# Exploring a minibinder against a bacterial deaminase-domain protein

The surface this binder covers is built around a helix near the start of the target chain, with a loop and neighboring strands on one side and the end of the chain on the other. It mixes charged side chains with small nonpolar ones. The target is a CMP/dCMP-type deaminase domain-containing protein from Pseudomonadota, and the minibinder has 89 residues and two main helices.

Target sequence: MSAQAEPVLGDVDTGHLRRAIALSAHGRSRGNRPFGAVIVAGDGAVLAEAWCNTTETGDCTGHAETTAVRLASPQHGREALARATLYSSAEPCVMCAGAIFWAGIGRVVYGIDAVRLRHYRGERLDQRDAELSCRDVFAAAPIAITCIGPVLADEAAAVHEGAWKV

Starting binder: QDDDSEDDRRQRRVLRRIIRRPLRATRREERRLERRLEELEEEAAAGGGGDDSEEARKERRRQMRRVRRQLQSVRRYIKFFRDWLRDHQ

A model of the two together, with the target as the first chain:
């Protein structure tokens, strides 16, 4: 790669990731698991903001990322979403990675990674994630999806303190 | 069930701490975006050097629109979290 050719994770990206982290705290204050997501167009427009709503709705698929995709995908074409970034407070699970793939979103930035998050989830079987990386899903995609993370990992992790039954 | 009240106070303290950091960072970003918009407005108003090309004017307008969208978003989050902190004292 030429010097300085890689995308620079600047103040705009960290700003949107902080918004996702703050939405994860909001979702927690409503009694949900603490996850938040924001989808942003290539021109800087916010296309969706969401938090996990599984506890509120009883919908086990109501993760922050899937909710954000459901809000954005009906309103925007695949070409626009190919230039969009999804910011997630946490590394997407395999379900959410599939939603990101089907939405055609070209770039993902996440906060806390799955390994660090497992320390908070503990060993309870009803809280464990599937140990299959979102990067494995994206690597199987026919069109490249850029995945950047962990970023702001300490800020993203803080929302999980005391949030899980251990 | 008295533990719920103590747990509620503990949770509120944790979440308030978590919210303050992104609020401070977002206020810093707001100030940077406001300065950027002021710069673009000054460039647009600088009559002496230049009514440069139509392309330069179009690009400045495009950049101004982008910054205004970013400010709208940032201000929504600042309001949201200030209201949240007020409501969860």
């Amino acid at each position: 790669m030429s010097a300085q050719a890689e995308p620079v994770l600047g103040d705009v990206d960290t700003g949107h990731l902080r918004r996702a982290i703050a939405l994860s705290a909001h979702g927690r204050s409503r009694g949900n698991r603490p996850f938040g997501a924001v989808i942003v167009a290539g021109d800087g427009a916010v296309l969706a903001e969401a938090w996990c709503n599984t506890t509120e709705t009883g919908d086990c698929t109501g993760h922050a990322e899937t909710t954000a995709v459901r809000l954005a995908s009906p309103q925007h074409g695949r070409e626009a979403l190919a230039r969009a970034t999804l910011y997630s407070s946490a590394e997407p699970c395999v379900m959410c990675a599939g939603a990101i793939f089907w939405a055609g979103i070209g770039r993902v930035v996440y906060g806390i990674d799955a390994v660090r998050l497992r320390h908070y989830r503990g060993e309870r079987l009803d809280q464990r994630d599937a140990e299959l990386s979102c990067r494995d899903v994206f690597a199987a995609a026919p069109i490249a999806i850029t995945c950047i993370g962990p970023v702001l990992a300490d800020e993203a992790a803080a929302v999980h303190e005391g949030a899980w039954k251990v | 069930q008295d533990d719920d009240s103590e747990d509620d106070r503990r949770q509120r303290r944790v979440l308030r701490r978590i919210i303050r950091r992104p609020l401070r960072a977002t206020r810093r970003e707001e100030r940077r975006l406001e300065r950027r918009l002021e710069e673009l407005e000054e460039e647009a108003a600088a009559g002496g050097g230049g009514d440069d090309s139509e392309e330069a004017r179009k690009e400045r307008r495009r950049q101004m629109r982008r910054v205004r969208r970013q400010l709208q978003s940032v201000r929504r989050y600042i309001k949201f979290f200030r209201d949240w902190l007020r409501d969860h004292q």

All structures and binding outcomes here are computed, not measured. Each variant is made from the best design so far, called the incumbent, and compared with it. Mutations are always in the binder. The starting design is the first incumbent, and it has no reliable predicted position on the target.

## 1. Position 15

Mutating L to I at position 15 diminishes predicted binding. This swap in the first helix keeps the side chain's size but moves its branch next to the backbone, which helices generally tolerate less well. Neither design docks convincingly, so contacts cannot explain the difference. The starting design stays.

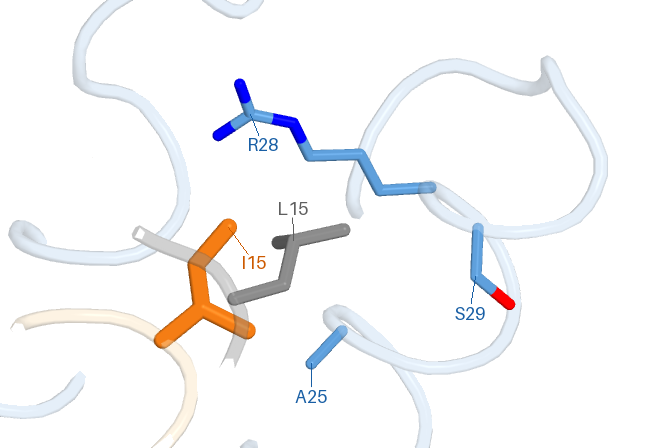
L to I at position 15 near target A25, R28 and S29, with the old side chain gray, the new one orange and target residues blue. Only one of the repeated predictions is pictured each time, with dashes for its possible hydrogen bonds; the text counts only contacts that most of the models share.

## 2. Position 80

Predicted binding strength for the variant with F to Q at position 80 is lower than for the incumbent. An aromatic ring in the second helix gives way to a polar amide. Losing nonpolar surface may be the cost, but neither design is placed well enough to tell. The binder keeps F80.

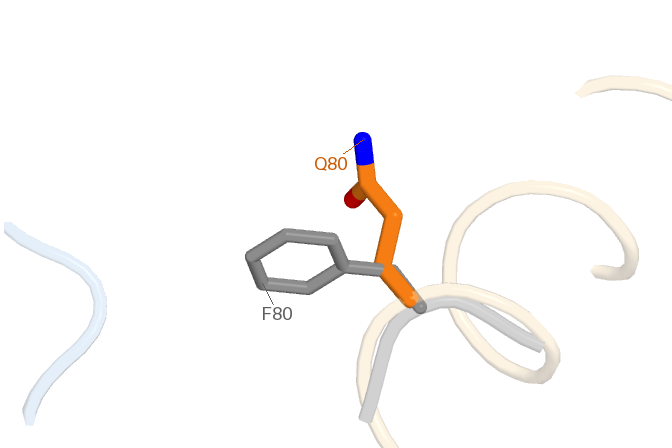
F to Q at position 80, with the old binder laid onto the new pose and no target residue close enough to draw.

## 3. Position 29

The variant with E to R at position 29 is predicted to be impaired in binding. The mutation reverses a charge in a first helix already rich in arginine. The binder's placement is uncertain both before and after, so no particular contact can be blamed, and the mutation is dropped.

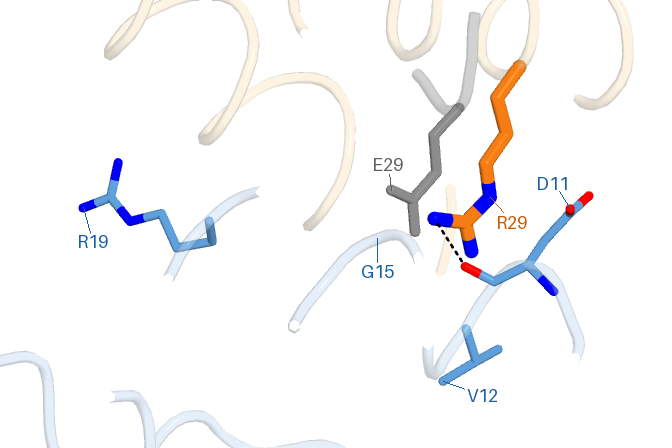
E to R at position 29, shown with target D11, V12, G15 and R19.

## 4. Position 29

With E to D at position 29, modelled binding is stronger than for the incumbent. The binder now settles into a credible pose, in which its D29 just grazes target D11 and G15.

Aspartate keeps the negative charge on a shorter side chain. Taken with the arginine result, this suggests that a compact acid suits the position, although such light contact does not explain the gain. This variant becomes the incumbent.

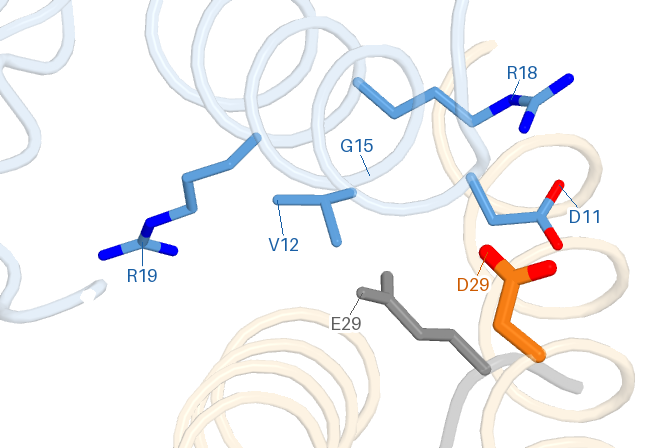
E to D at position 29, shown with target D11, V12, G15, R18 and R19.

## 5. Position 25

Following A to G at position 25, the binder is expected to bind more weakly. In the incumbent, binder A25 rests against target R18, whereas the variant has no dependable pose. Glycine removes the methyl group and makes the backbone more flexible, so it may weaken both the contact and the helix. Alanine stays.

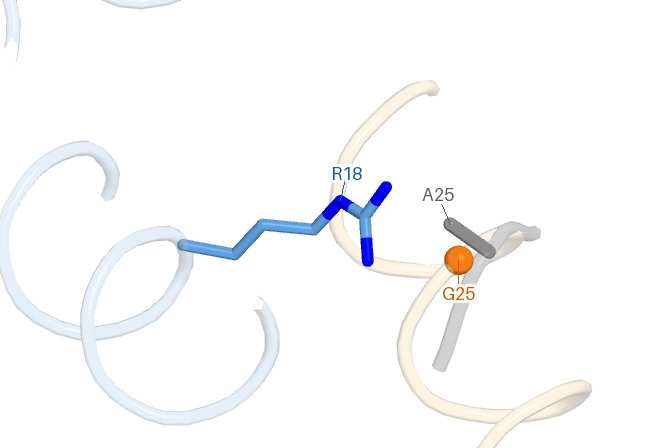
A to G at position 25, beside target R18.

## 6. Positions 22, 69 and 77

The next variant combines P to V at position 22, R to H at position 69 and Y to N at position 77, and is predicted to bind far more loosely than the incumbent.

Beforehand, binder P22 lies against target R18, and binder R69 touches target D43 and hydrogen-bonds to its backbone. Binder Y77 hydrogen-bonds to target H16 while leaning on H16 and R19. Afterward, the binder cannot be placed reliably. Asparagine is much smaller than tyrosine and might not cover the same surface, but this variant cannot separate the three mutations. None is kept.

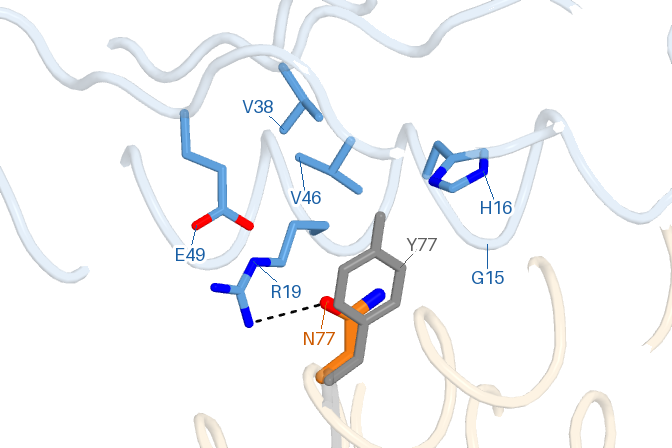
Y to N at position 77, shown with target G15, H16, R19, V38, V46 and E49.

## 7. Position 80

Mutating F to Y at position 80 greatly diminishes predicted binding. The ring of binder F80 lies against target R19, and adding a hydroxyl leaves the complex without a clear arrangement.

A hydroxyl needs room and, if buried, a hydrogen-bond partner. Since glutamine also fares worse here, the position plausibly prefers a wholly nonpolar side chain. The incumbent is unchanged.

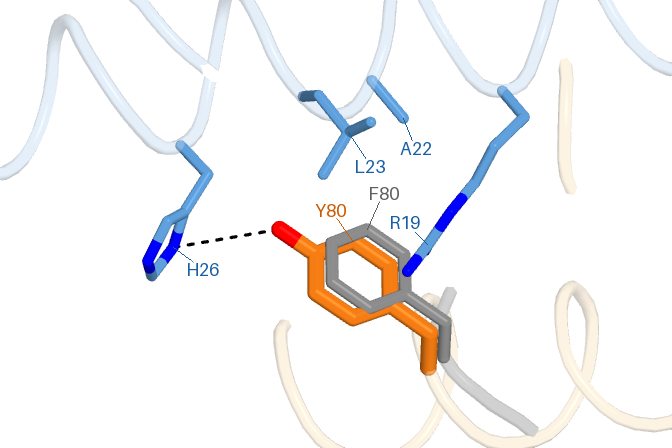
F to Y at position 80, shown with target R19, A22, L23 and H26.

## 8. Position 15

Predicted binding strength for L to I at position 15, now tested alongside D29, is far lower than for the incumbent. This time there is a starting pose to inspect: binder L15 nestles against target A25, R28 and S29. With isoleucine, that pose is no longer trustworthy.

Isoleucine loses on both backgrounds, which suggests that shape matters here beyond hydrophobicity. Leucine is retained.

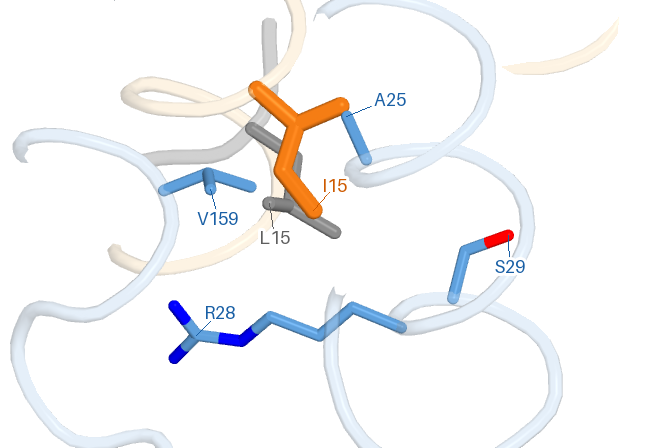
L to I at position 15, shown with target A25, R28, S29 and V159.

## 9. Positions 21, 69 and 76

The variant with R to V at position 21, R to Y at position 69 and R to I at position 76 is predicted to be severely impaired.

In the incumbent, binder R21 forms a salt bridge with target E155, binder R76 forms one with target E49, and binder R69 bonds to the backbone of target D43. The replacements are all uncharged, and no convincing pose remains. Removing positive charge opposite acidic residues is a reasonable explanation, though the share of each mutation is unknown. The variant is discarded.

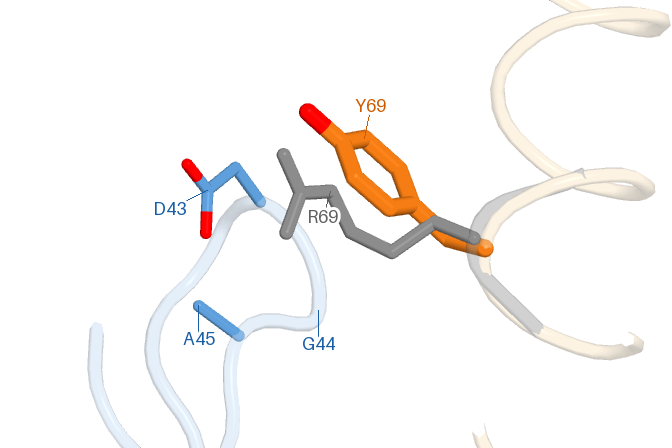
R to Y at position 69 near target D43, G44 and A45, with the variant laid onto the earlier design's pose.

## 10. Position 77

With Y to R at position 77, modelled binding is much weaker than for the incumbent. Tyrosine supplies a hydrogen bond to target H16 and a flat surface against H16 and R19, while the arginine variant finds no secure placement.

Arginine can donate hydrogen bonds, but it lacks the ring and would bring positive charge near target R19. Loss of the ring could also account for the result in variant 6. The binder keeps Y77.

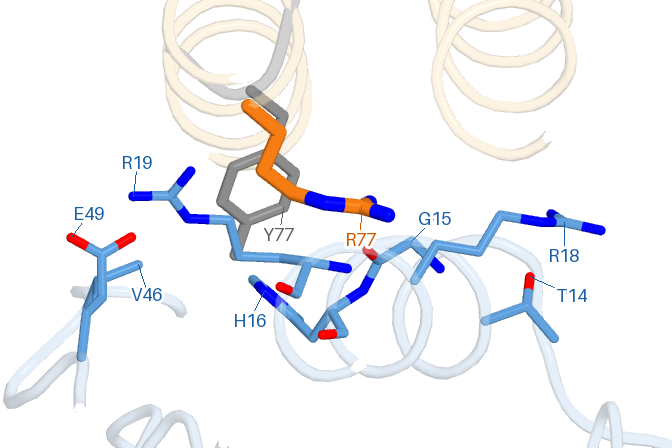
Y to R at position 77 near target H16, R18, R19 and E49, with the variant laid onto the earlier design's pose.

## 11. Positions 25, 32 and 76

Following A to L at position 25, R to K at position 32 and R to Y at position 76, the binder is expected to bind more weakly.

The incumbent has binder A25 against target R18, with salt bridges from binder R32 to target D11 and from binder R76 to target E49. The variant's pose is uncertain. Leucine adds bulk, lysine keeps the charge but changes its geometry, and tyrosine cannot form a salt bridge. Any of these could contribute, and none is carried forward.

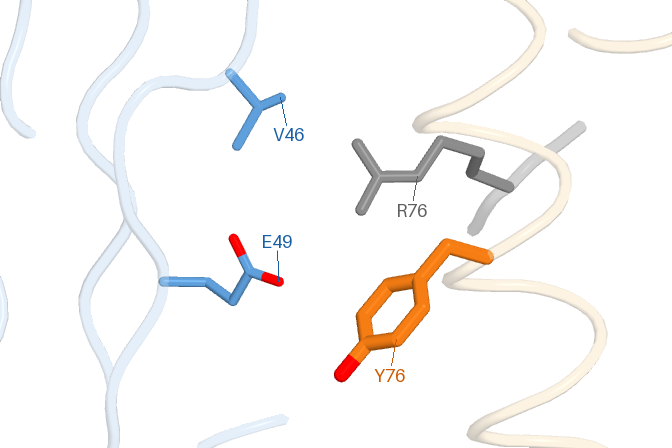
R to Y at position 76, shown with target V46 and E49.

## 12. Positions 18, 69 and 73

This variant combines I to V at position 18, R to H at position 69 and S to A at position 73, and is predicted to bind far more tightly than the incumbent.

Binder V18 keeps isoleucine's contacts with target A158 and V159 and adds target A25. Binder H69 preserves the hydrogen bond to the backbone of target D43, and now lies along G44 and A45 as well. Binder A73 only brushes target H16 and V46, no longer reaching G44 as serine did. Elsewhere, binder R66 meets target D43 and binder F80 meets target H26.

All three replacements are smaller, which may let the helices seat more closely. No single one earns the credit, and H69 was also part of the much weaker variant 6. All three enter the new incumbent.

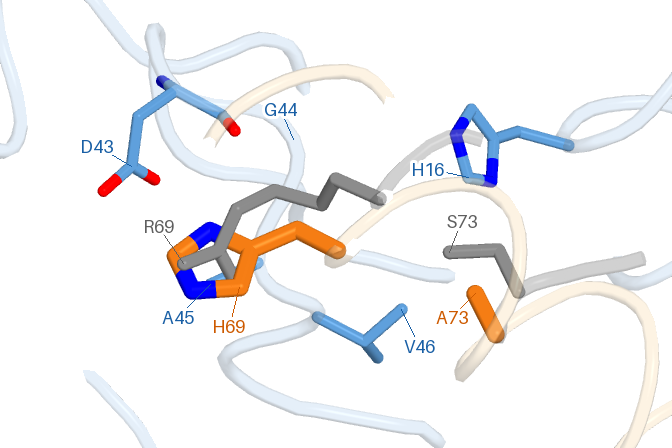
R to H at position 69 and S to A at position 73, shown with target H16, D43, G44, A45 and V46.

## 13. Positions 15, 66 and 70

Mutating L to T at position 15, R to Q at position 66 and Q to R at position 70 roughly preserves predicted binding.

Binder T15 makes no lasting contact where leucine touched target A25, R28 and S29. Binder positions 66 and 70 still meet target D43 and V12, respectively. Binder R13 gains a salt bridge to target E161, and binder R10 touches E161 but sits near the like charge of target R28. Meanwhile, binder Q11 loses its hydrogen bond to target R28, and binder V18 and I19 lose contact with target A158 and A22, respectively.

Gains and losses may cancel, and leucine's contacts appear dispensable in this combination. The incumbent stays.

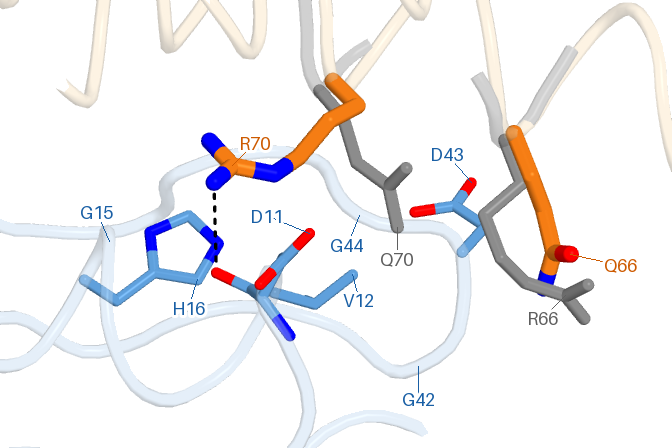
R to Q at position 66 and Q to R at position 70, shown with target D11, V12, H16, G42 and D43.

## 14. Position 26

Predicted binding strength for the variant with T to F at position 26 is far lower than for the incumbent. Binder T26 has no persistent target contact, whereas phenylalanine presses against target G15, R18 and R19. Binder F81 also gains contact with target R19.

The added contacts do not explain the loss. One possibility is that the large ring crowds the target helix and disturbs the fit around it. Threonine is kept.

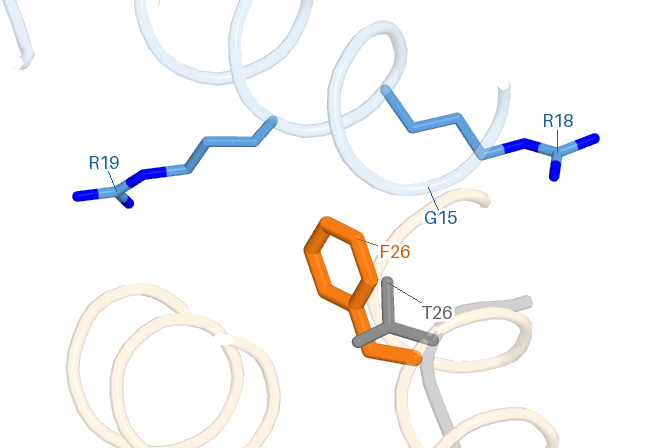
T to F at position 26, shown with target G15, R18 and R19.

## 15. Positions 15, 65 and 73

The variant with L to F at position 15, R to V at position 65 and A to Q at position 73 is predicted to be heavily impaired.

In the incumbent, binder L15 sits against target A25, R28 and S29. Binder R65 only skims target D43, as binder A73 does target H16 and V46. The variant cannot be docked with any certainty. Larger side chains at positions 15 and 73 might hold the surfaces apart, but their effects cannot be separated from that of V65. All three are dropped.

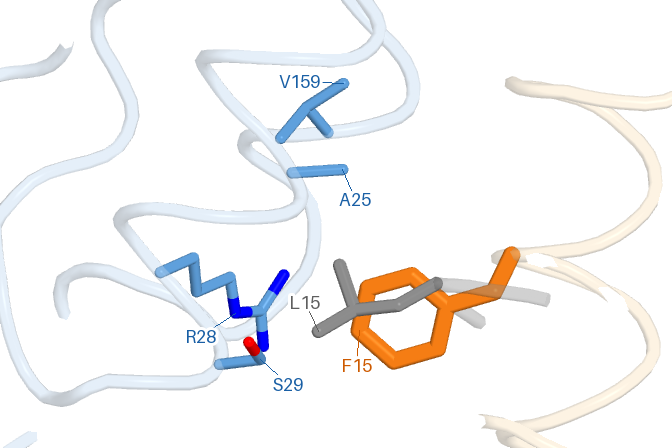
L to F at position 15, shown with target A25, R28, S29 and V159.

## 16. Position 22

With P to V at position 22, modelled binding is stronger than for the incumbent. Valine rests against target R18 just as proline does, and binder F81 gains contact with target R19.

That new contact also appears in the much weaker variant 14, so it is an incomplete explanation. Proline lacks the backbone NH used in helical hydrogen bonding, and valine may let the first helix form more regularly. The same mutation appeared in variant 6, where its companions or the earlier background may have masked any benefit. This variant becomes the incumbent.

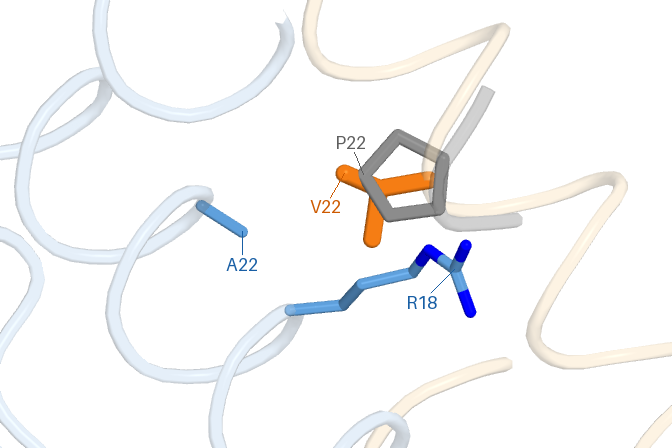
P to V at position 22, shown with target R18 and A22.

## 17. Position 25

Following A to T at position 25, the binder is expected to bind about as strongly as before. Both side chains touch target R18. Target R19 gains a contact with binder V22, a hydrogen bond with binder T26 and a salt bridge with binder D29.

In exchange, binder R17 loses its salt bridge to target E161, binder V18 loses contact with target A158, and binder R32 no longer lies against target D11. Contacts seem to be redistributed without a net gain, so alanine stays.

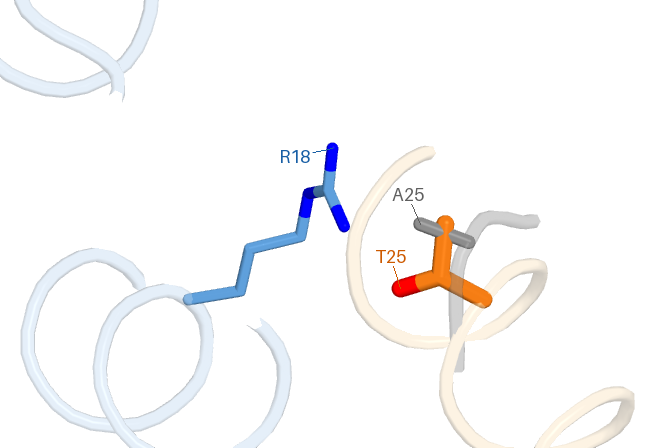
A to T at position 25, beside target R18.

## What the predictions favor on this target

The best design overall is variant 16, which has a confidently modelled interface and is predicted to bind far better than the start. It carries I to V at position 18, P to V at position 22, E to D at position 29, R to H at position 69 and S to A at position 73.

Final binder: QDDDSEDDRRQRRVLRRVIRRVLRATRRDERRLERRLEELEEEAAAGGGGDDSEEARKERRRQMRRVRHQLQAVRRYIKFFRDWLRDHQ

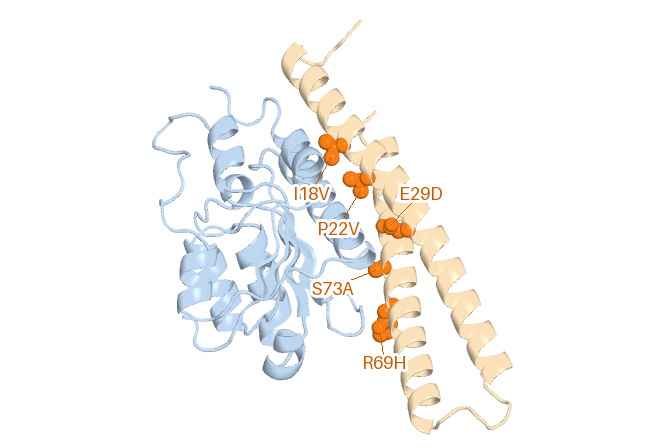
The final complex, with the target pale blue, the binder pale orange and the side chains that differ from the start as orange spheres.

On the first helix, the predictions favor modestly sized nonpolar side chains. Binder L15 meets target A25, R28 and S29, binder V18 meets target A158 and V159, and binder I19 meets target A22 and A25. Opposite target R18, valine is preferred to proline at binder position 22, and alanine or threonine suits position 25. Binder R17, R21 and R32 pair with or touch target E161, E155 and D11, respectively. Aspartate is favored at binder position 29, although it makes no steady contact in the final model.

On the second helix, the predictions favor aromatic residues facing the target helix. Binder Y77 hydrogen-bonds to target H16, and binder Y77, F80 and F81 all lie against target R19. Binder W84, never varied, hydrogen-bonds to target H26. At the target loop, binder R66 and H69 bond to the backbone of G42 and D43, respectively. H69 is supported only as part of a set with binder V18 and A73.

The mutations to avoid, as modelled, are isoleucine at binder position 15, glycine at 25, phenylalanine at 26, arginine at 29 or 77, and glutamine or tyrosine at 80. Stripping several arginines that face target acids is also disfavored. Overall, the predictions favor a close fit of compact side chains and well-placed rings over added bulk.